# A minibinder on the helical face of an Elysia eL8/eL30/eS12/Gadd45 domain

The binder covers a largely helical surface of the target, a ribosomal protein eL8/eL30/eS12/Gadd45 domain-containing protein from Elysia. Nonpolar side chains run across this surface, with charged ones around its edges.

Target sequence: MPLPETMGPENQVDSRYLKAMGINLLTCIKQAHRKRHLICGMTACAEQLKRDPETVMMCILPEDSGNVAANIHQMLIEAFCRENFVPILKTTEPHKMDTLINKLNDKKDVDASCILLQNAKLGPSKQDEALCKFYNDMMSNPHPMPYLTLPD

Starting binder, 74 residues: ERSELFSGFFTEEEWEELKKQVKKSYEFFKILFPDKDEDDVDDIVEALLGFLLPSGNFPEFKRLIRENIREKKQ

Modelled complex:
Amino acid sequence: MPLPETMGPENQVDSRYLKAMGINLLTCIKQAHRKRHLICGMTACAEQLKRDPETVMMCILPEDSGNVAANIHQMLIEAFCRENFVPILKTTEPHKMDTLINKLNDKKDVDASCILLQNAKLGPSKQDEALCKFYNDMMSNPHPMPYLTLPD
Amino acid sequence: ERSELFSGFFTEEEWEELKKQVKKSYEFFKILFPDKDEDDVDDIVEALLGFLLPSGNFPEFKRLIRENIREKKQ
């Protein structure tokens, strides 16, 4: 039995698009890690942004939900990125980023509260280009908050 | 001391909490504000607020500081 009238076709299309972009983001992060242009951790990210913000393709900030110090640090990074025209992407369900980053680094307790995707030396992948297009599309909103959720 | 630009933005308790956060995370703030004297916490706090003011997240920042004070009093 169909229930499309209660949810609307646009909601289903938007949900499918956001899920596809979450998978695309996962691919971008894995590619950046393999090619050594993934930076993880609040301190390391701040150092790179201060040194050369133009090398950063996108700054990823997992949504904070109760750690005041991390929230303050993320707000500073966000303000710094805005001042230097570095794109910012926020992710929901921050445990998914924690899991991914710790798996990629084969470690526990790697700081995943701030992640940088640096510009690839050989140019952006198709997944990088799709991610940047998603960002630009979301920034055309009156209240621009580009959010994604990583897949399981 | 505090800049007159930010006078009235925070209660005295909130200012002290902000200074505590800067002290706890000094290496992080030193990266962002390397020109500031590391012994002058007030100057670093002013630079931080100068970054936050145009961001549009200032009310949320105030809320986070107040919540941290409340949690420490429990």

The surface comprises target helix residues from M42 to K50 and from V68 to E83, with K90 on a nearby strand. Three binder helices lie against it. Every structure and outcome here is computed, with nothing measured. Each step mutates the running best, at first the starting binder, and is compared with it.

## Binder helices 2 and 3

Q: Is the L5D, L64F variant predicted to be a stronger binder?

A: No, it is predicted to bind about as well, and neither mutation is kept. Binder position 5, in a loop, has no lasting target contact as either residue. In helix 3, L64 rests against target N71 and M75, while F64 meets V68 and N71. The ring appears to trade one nonpolar neighbor for another.

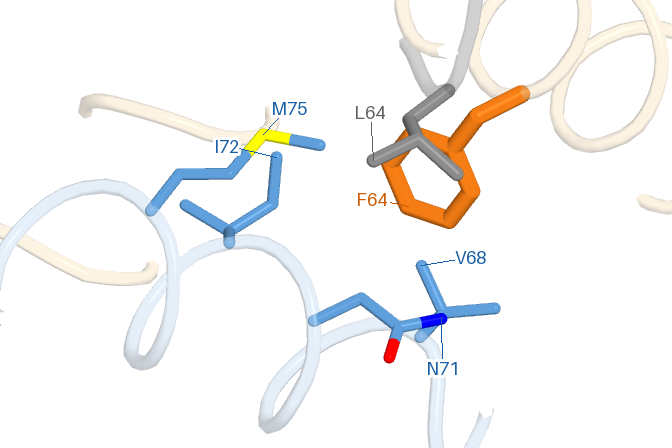
Binder mutation L64F near target V68, N71, I72 and M75, with the old side chain gray, the new one orange and target residues blue. Throughout, dashed lines are the polar contacts of just the one model drawn; the discussion ignores those that don't recur across predictions.

Q: For the F51L, P54S variant, what is the direction of any predicted change in binding?

A: Upward: modelled binding improves, and this becomes the running best. In helix 2, F51 touches target L76, A79 and F80, whereas the smaller L51 keeps only A79. Binder L32 now reaches F80. Position 54 has no steady contact before or after, though replacing proline may ease the helix backbone. The contacts do not clearly explain the gain, and neither mutation can be credited alone.

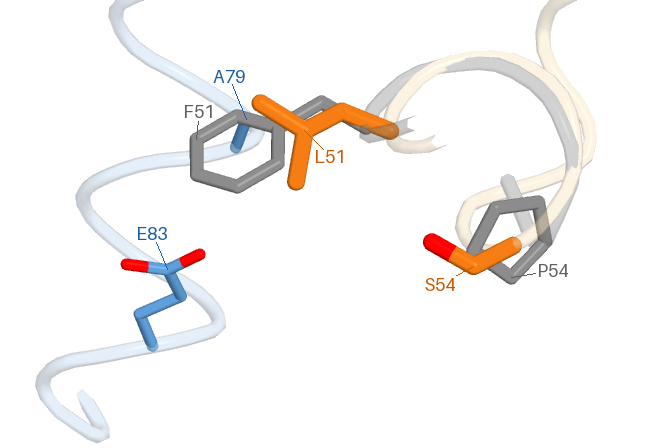
F51L and P54S near target A79 and E83, with the old binder laid onto the new pose.

## Around the end of binder helix 1

Q: In which direction does the pair I31W, L52D push predicted binding?

A: Downward, so both are dropped. W31 in helix 1 retains the isoleucine's contacts with target A46 and E47 and adds K50, including a backbone hydrogen bond. Binder K36 gains a salt bridge to target E83, while P34 loses K50. In helix 2, D52 puts a charge against target M75 where leucine lay. That mismatch may outweigh the gains, but the tryptophan could also be responsible.

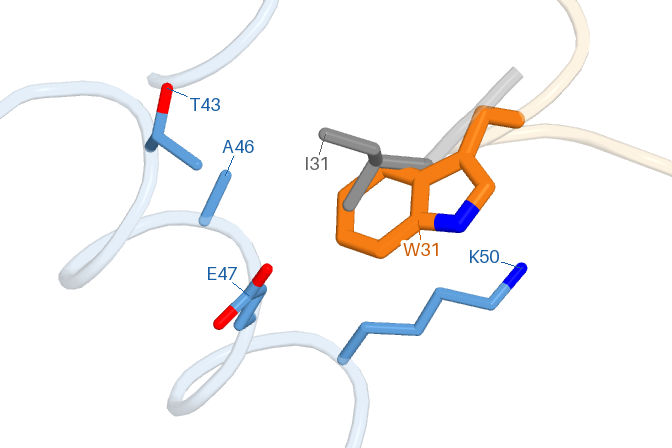
I31W beside target T43, A46, E47 and K50.

Q: Is the F28L, L48N variant expected to bind more strongly?

A: No, it is a weaker binder in the prediction and is not kept. F28 in helix 1 bridges the target helices, touching M42, A46, H73, L76 and I77; leucine no longer reaches A46 or I77. In helix 2, L48 lies against target L76, while polar N48 meets M75 instead. Either loss of nonpolar contact could explain the decline.

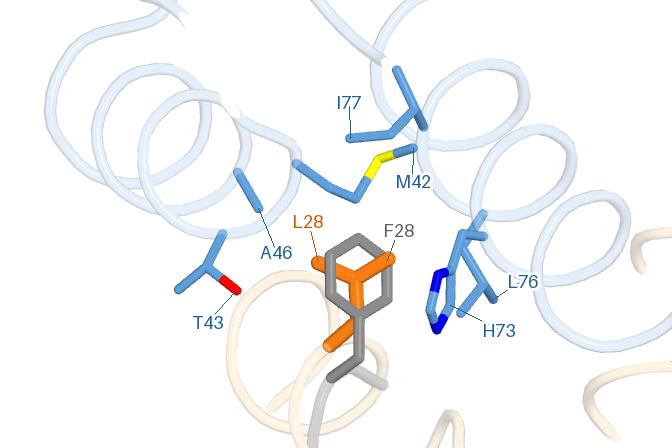
F28L among target M42, T43, A46, H73, L76 and I77.

Q: For the L32I, L64E variant, which way does computed binding move, if at all?

A: Downward: computed binding deteriorates, and the running best stands. L32 in helix 1 fills a groove formed by target A46, L76, I77 and F80. Here I32 gives up those contacts and makes a backbone hydrogen bond to K50. E64 keeps the leucine's contact with target N71 and adds a hydrogen bond to it, but also brings a charge against M75. This step cannot separate the two effects.

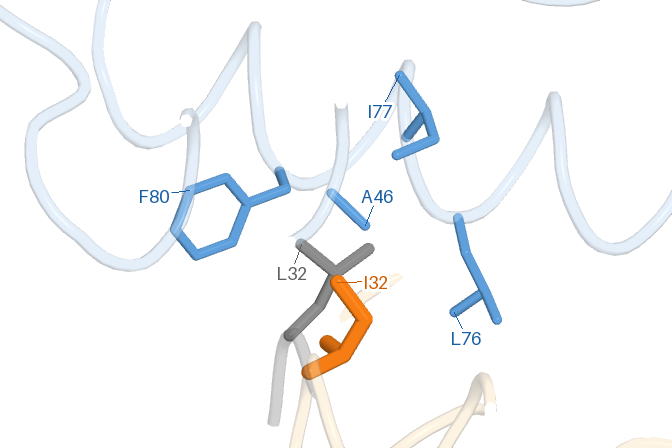
L32I beside target A46, L76, I77 and F80.

Q: In which direction does L32Q push modelled binding?

A: Steeply downward, and it is discarded. The complex can no longer be placed reliably, so the glutamine's contacts are unknown. Leucine sits among target A46, L76, I77 and F80, whose side chains offer an amide no hydrogen-bond partners. Burying a polar group there is probably costly.

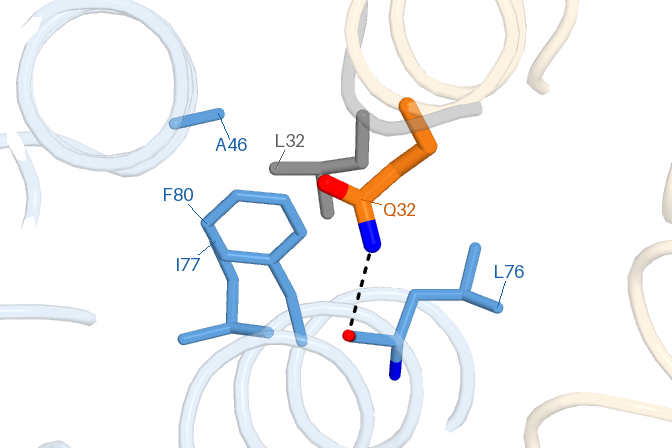
L32Q with target A46, L76, I77 and F80.

Q: Is the P34V, L64R variant a stronger binder in the prediction?

A: No, it is predicted to be far weaker, with no trustworthy bound arrangement, and is set aside. In the running best, P34 in the loop after helix 1 leans on target K50, and L64 touches N71. Valine removes proline's backbone restraint, while arginine introduces a long, charged side chain. Either might upset the fit.

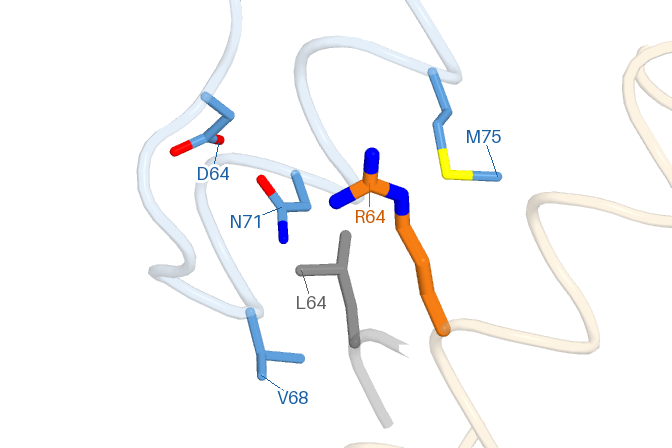
L64R near target D64, V68, N71 and M75.

Q: For the L32I variant alone, what is the direction of any expected change in binding?

A: There is no clear change in predicted binding, and L32 stays. Isoleucine keeps target L76 and F80, loses A46 and I77, and forms a backbone hydrogen bond to K50. Binder S25 gains contact with H73, and N57 a hydrogen bond to R82. A different nonpolar shape seems tolerable here, which points to L64E, or the combination, as the trouble in the L32I, L64E pair.

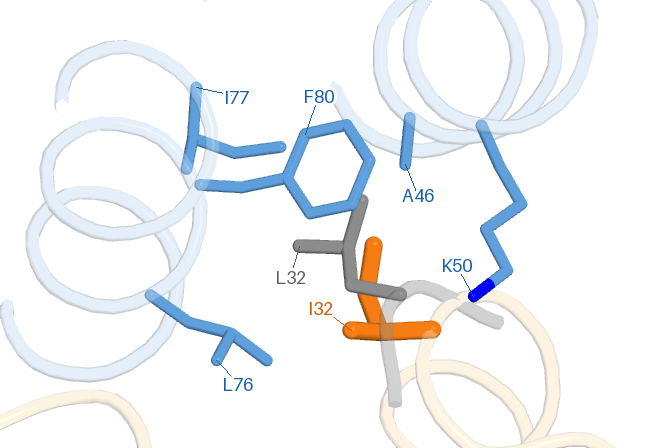
L32I with target A46, K50, L76, I77 and F80.

Q: In which direction does P34L push computed binding?

A: Sharply downward, so proline is retained. P34 touches target K50, but with leucine the binder's position becomes too uncertain to describe. That small contact hardly explains such a loss; more likely, proline shapes the loop beside the groove-binding end of helix 1. This also fits the result with P34V, L64R and leaves the arginine's own effect unknown.

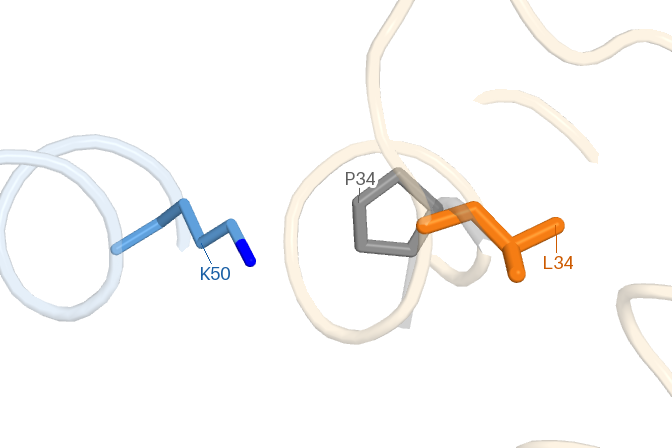
P34L beside target K50.

## The patch around target I72 and M75

Q: Is the F61R variant predicted to bind more tightly?

A: No, predicted binding is weaker, and F61 stays. Its ring, on helix 3, covers target I72 and M75, whereas arginine only grazes N71. The binder shifts: Q21 leaves target I72 and L51 leaves A79, while L18 and I65 find V68. A charged side chain seems a poor cover for this nonpolar patch.

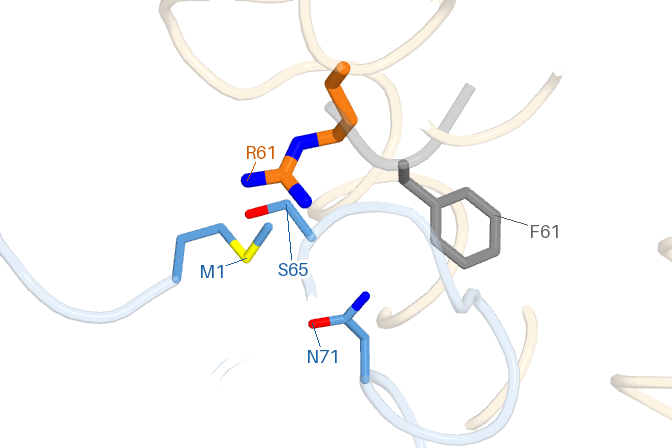
F61R with target M1, S65 and N71, the old binder laid onto the new pose.

Q: For the L52A variant, which way does modelled binding go?

A: It stays about level, and the running best is unchanged. L52 in helix 2 rests on target M75, which alanine scarcely reaches. Binder I65 gains V68 as Q21 loses I72. Bulk at position 52 appears dispensable, so if L52D contributed to the earlier decline, its charge is a likelier cause than its smaller size.

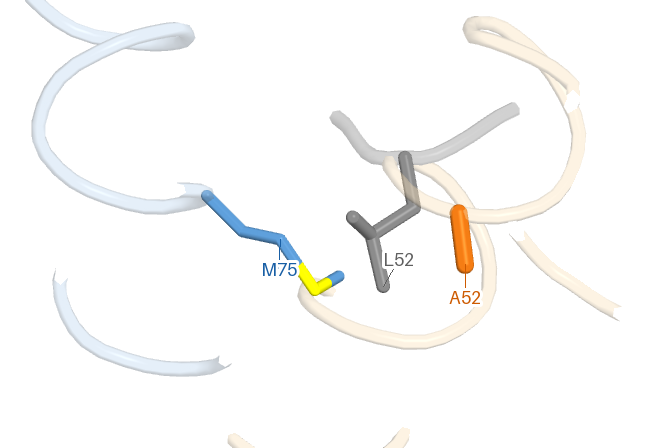
L52A beside target M75.

Q: In which direction does F61V push expected binding?

A: Downward, and it is not carried forward. Valine still touches target M75 but loses the phenylalanine's contact with I72. Taken with F61R, this suggests that the position needs both nonpolar character and enough reach to span the patch.

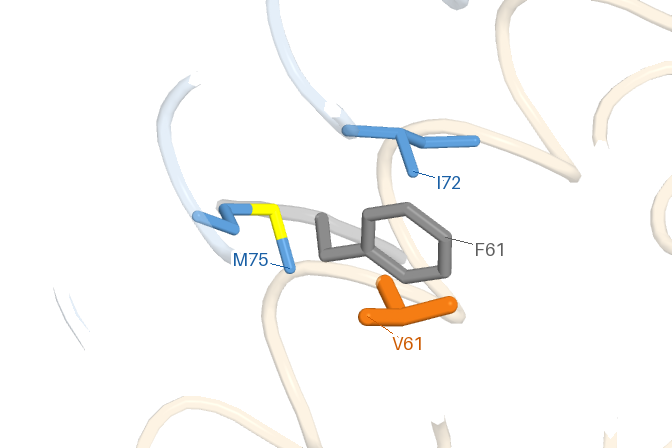
F61V with target I72 and M75.

Q: Is the Q21R variant a stronger binder by computation?

A: No, it is computed to be weaker, so Q21 remains. This helix 1 glutamine touches target V68 and I72; arginine keeps only I72, while binder S25 gains contact with H73. A charge may suit these nonpolar neighbors poorly, though such small contact changes leave the cause uncertain.

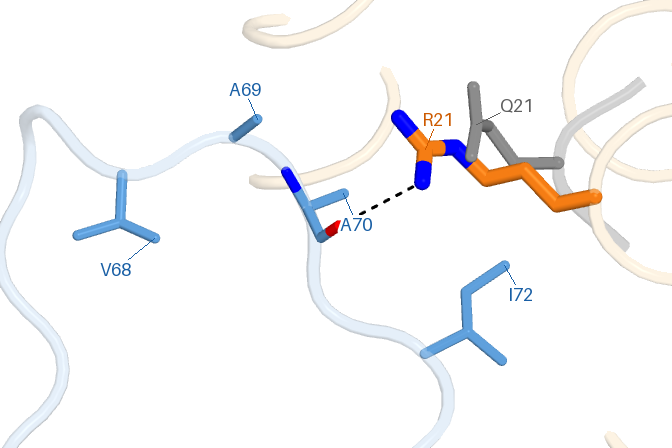
Q21R near target V68, A69, A70 and I72.

## The groove between the target helices

Q: For the L32F variant, what is the direction of any predicted change in binding?

A: Upward: predicted binding improves, and L32F joins the running best. Phenylalanine keeps the leucine's contacts with target A46, L76, I77 and F80 and adds a backbone hydrogen bond to K50. Binder F29 gains I72, while P34 loses K50 and L48 loses L76. Isoleucine made that hydrogen bond without benefit, so fuller filling of the groove is the more plausible explanation.

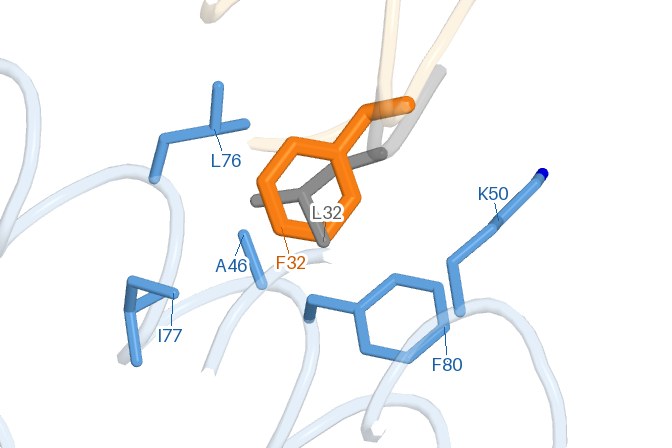
L32F among target A46, K50, L76, I77 and F80.

## The start of binder helix 3

Q: In which direction does N57L push modelled binding?

A: Upward, and it is carried into the running best. N57 touches target M75, A79 and R82 and hydrogen-bonds to R82. Leucine gives up that bond and M75, lying instead against E78, A79 and R82, while binder S55 gains a backbone hydrogen bond to R82. Glutamate and arginine have nonpolar stems, which may favor leucine despite their charged tips.

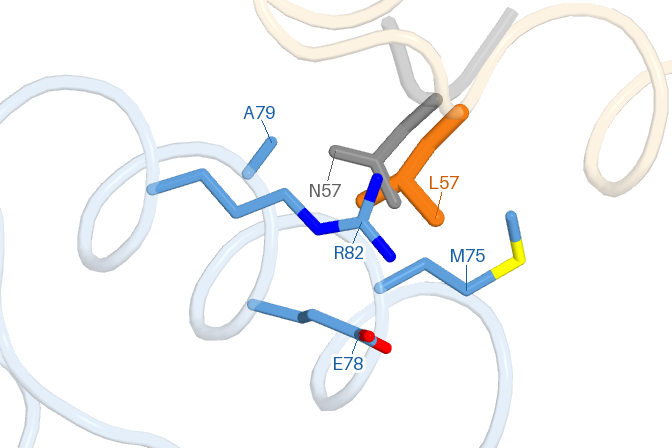
N57L with target M75, E78, A79 and R82.

Q: Is the E60K variant expected to be a stronger binder?

A: No, it is predicted to bind about as well, and E60 stays. Both side chains lie against target M75, probably through their carbon stems. Lysine also brings its positive charge near target K90, while binder F29 gains contact with I72. Any repulsion appears small or offset.

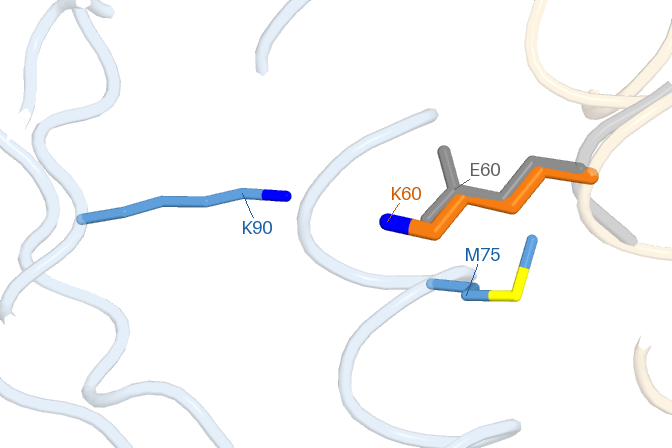
E60K near target M75 and K90.

## The interface as a whole

The overall best design carries L32F, F51L, P54S and N57L. It is predicted to bind far better than the start, with a confidently modelled interface.

Final binder: ERSELFSGFFTEEEWEELKKQVKKSYEFFKIFFPDKDEDDVDDIVEALLGLLLSSGLFPEFKRLIRENIREKKQ

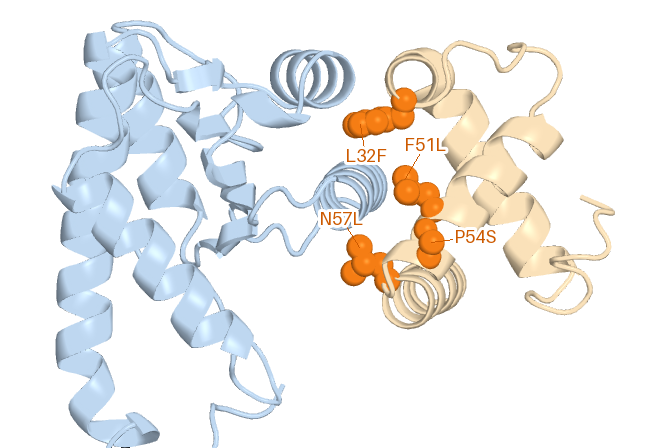
The final complex, with the target pale blue, the binder pale orange and side chains that differ from the start as orange spheres.

The predictions favor large nonpolar side chains in the groove between the target helices. Binder F28 spans target M42, A46, H73, L76 and I77, though its replacement is tested only in a pair. Position 32 does best with phenylalanine against A46, L76, I77 and F80; leucine and isoleucine do less well, and glutamine fares very badly. Binder F61 likewise seems to need its size and nonpolar character to cover target I72 and M75.

Toward the edge, the predictions favor leucine at binder position 57, against target E78, A79 and R82. They also favor L51 and S54 as a pair; in the final model, L51 meets A79 and E83, and S54 hydrogen-bonds to E83. Binder P34 is best retained, probably for loop shape, and position 21 prefers glutamine to arginine. Position 52 tolerates alanine, and position 60 either charge.

The predictions argue against polar groups in the groove, shrinking F61, replacing the loop proline and placing charges on the nonpolar patch from V68 to M75. Added hydrogen bonds and salt bridges do not by themselves assure better modelled binding; close nonpolar fit appears to matter more.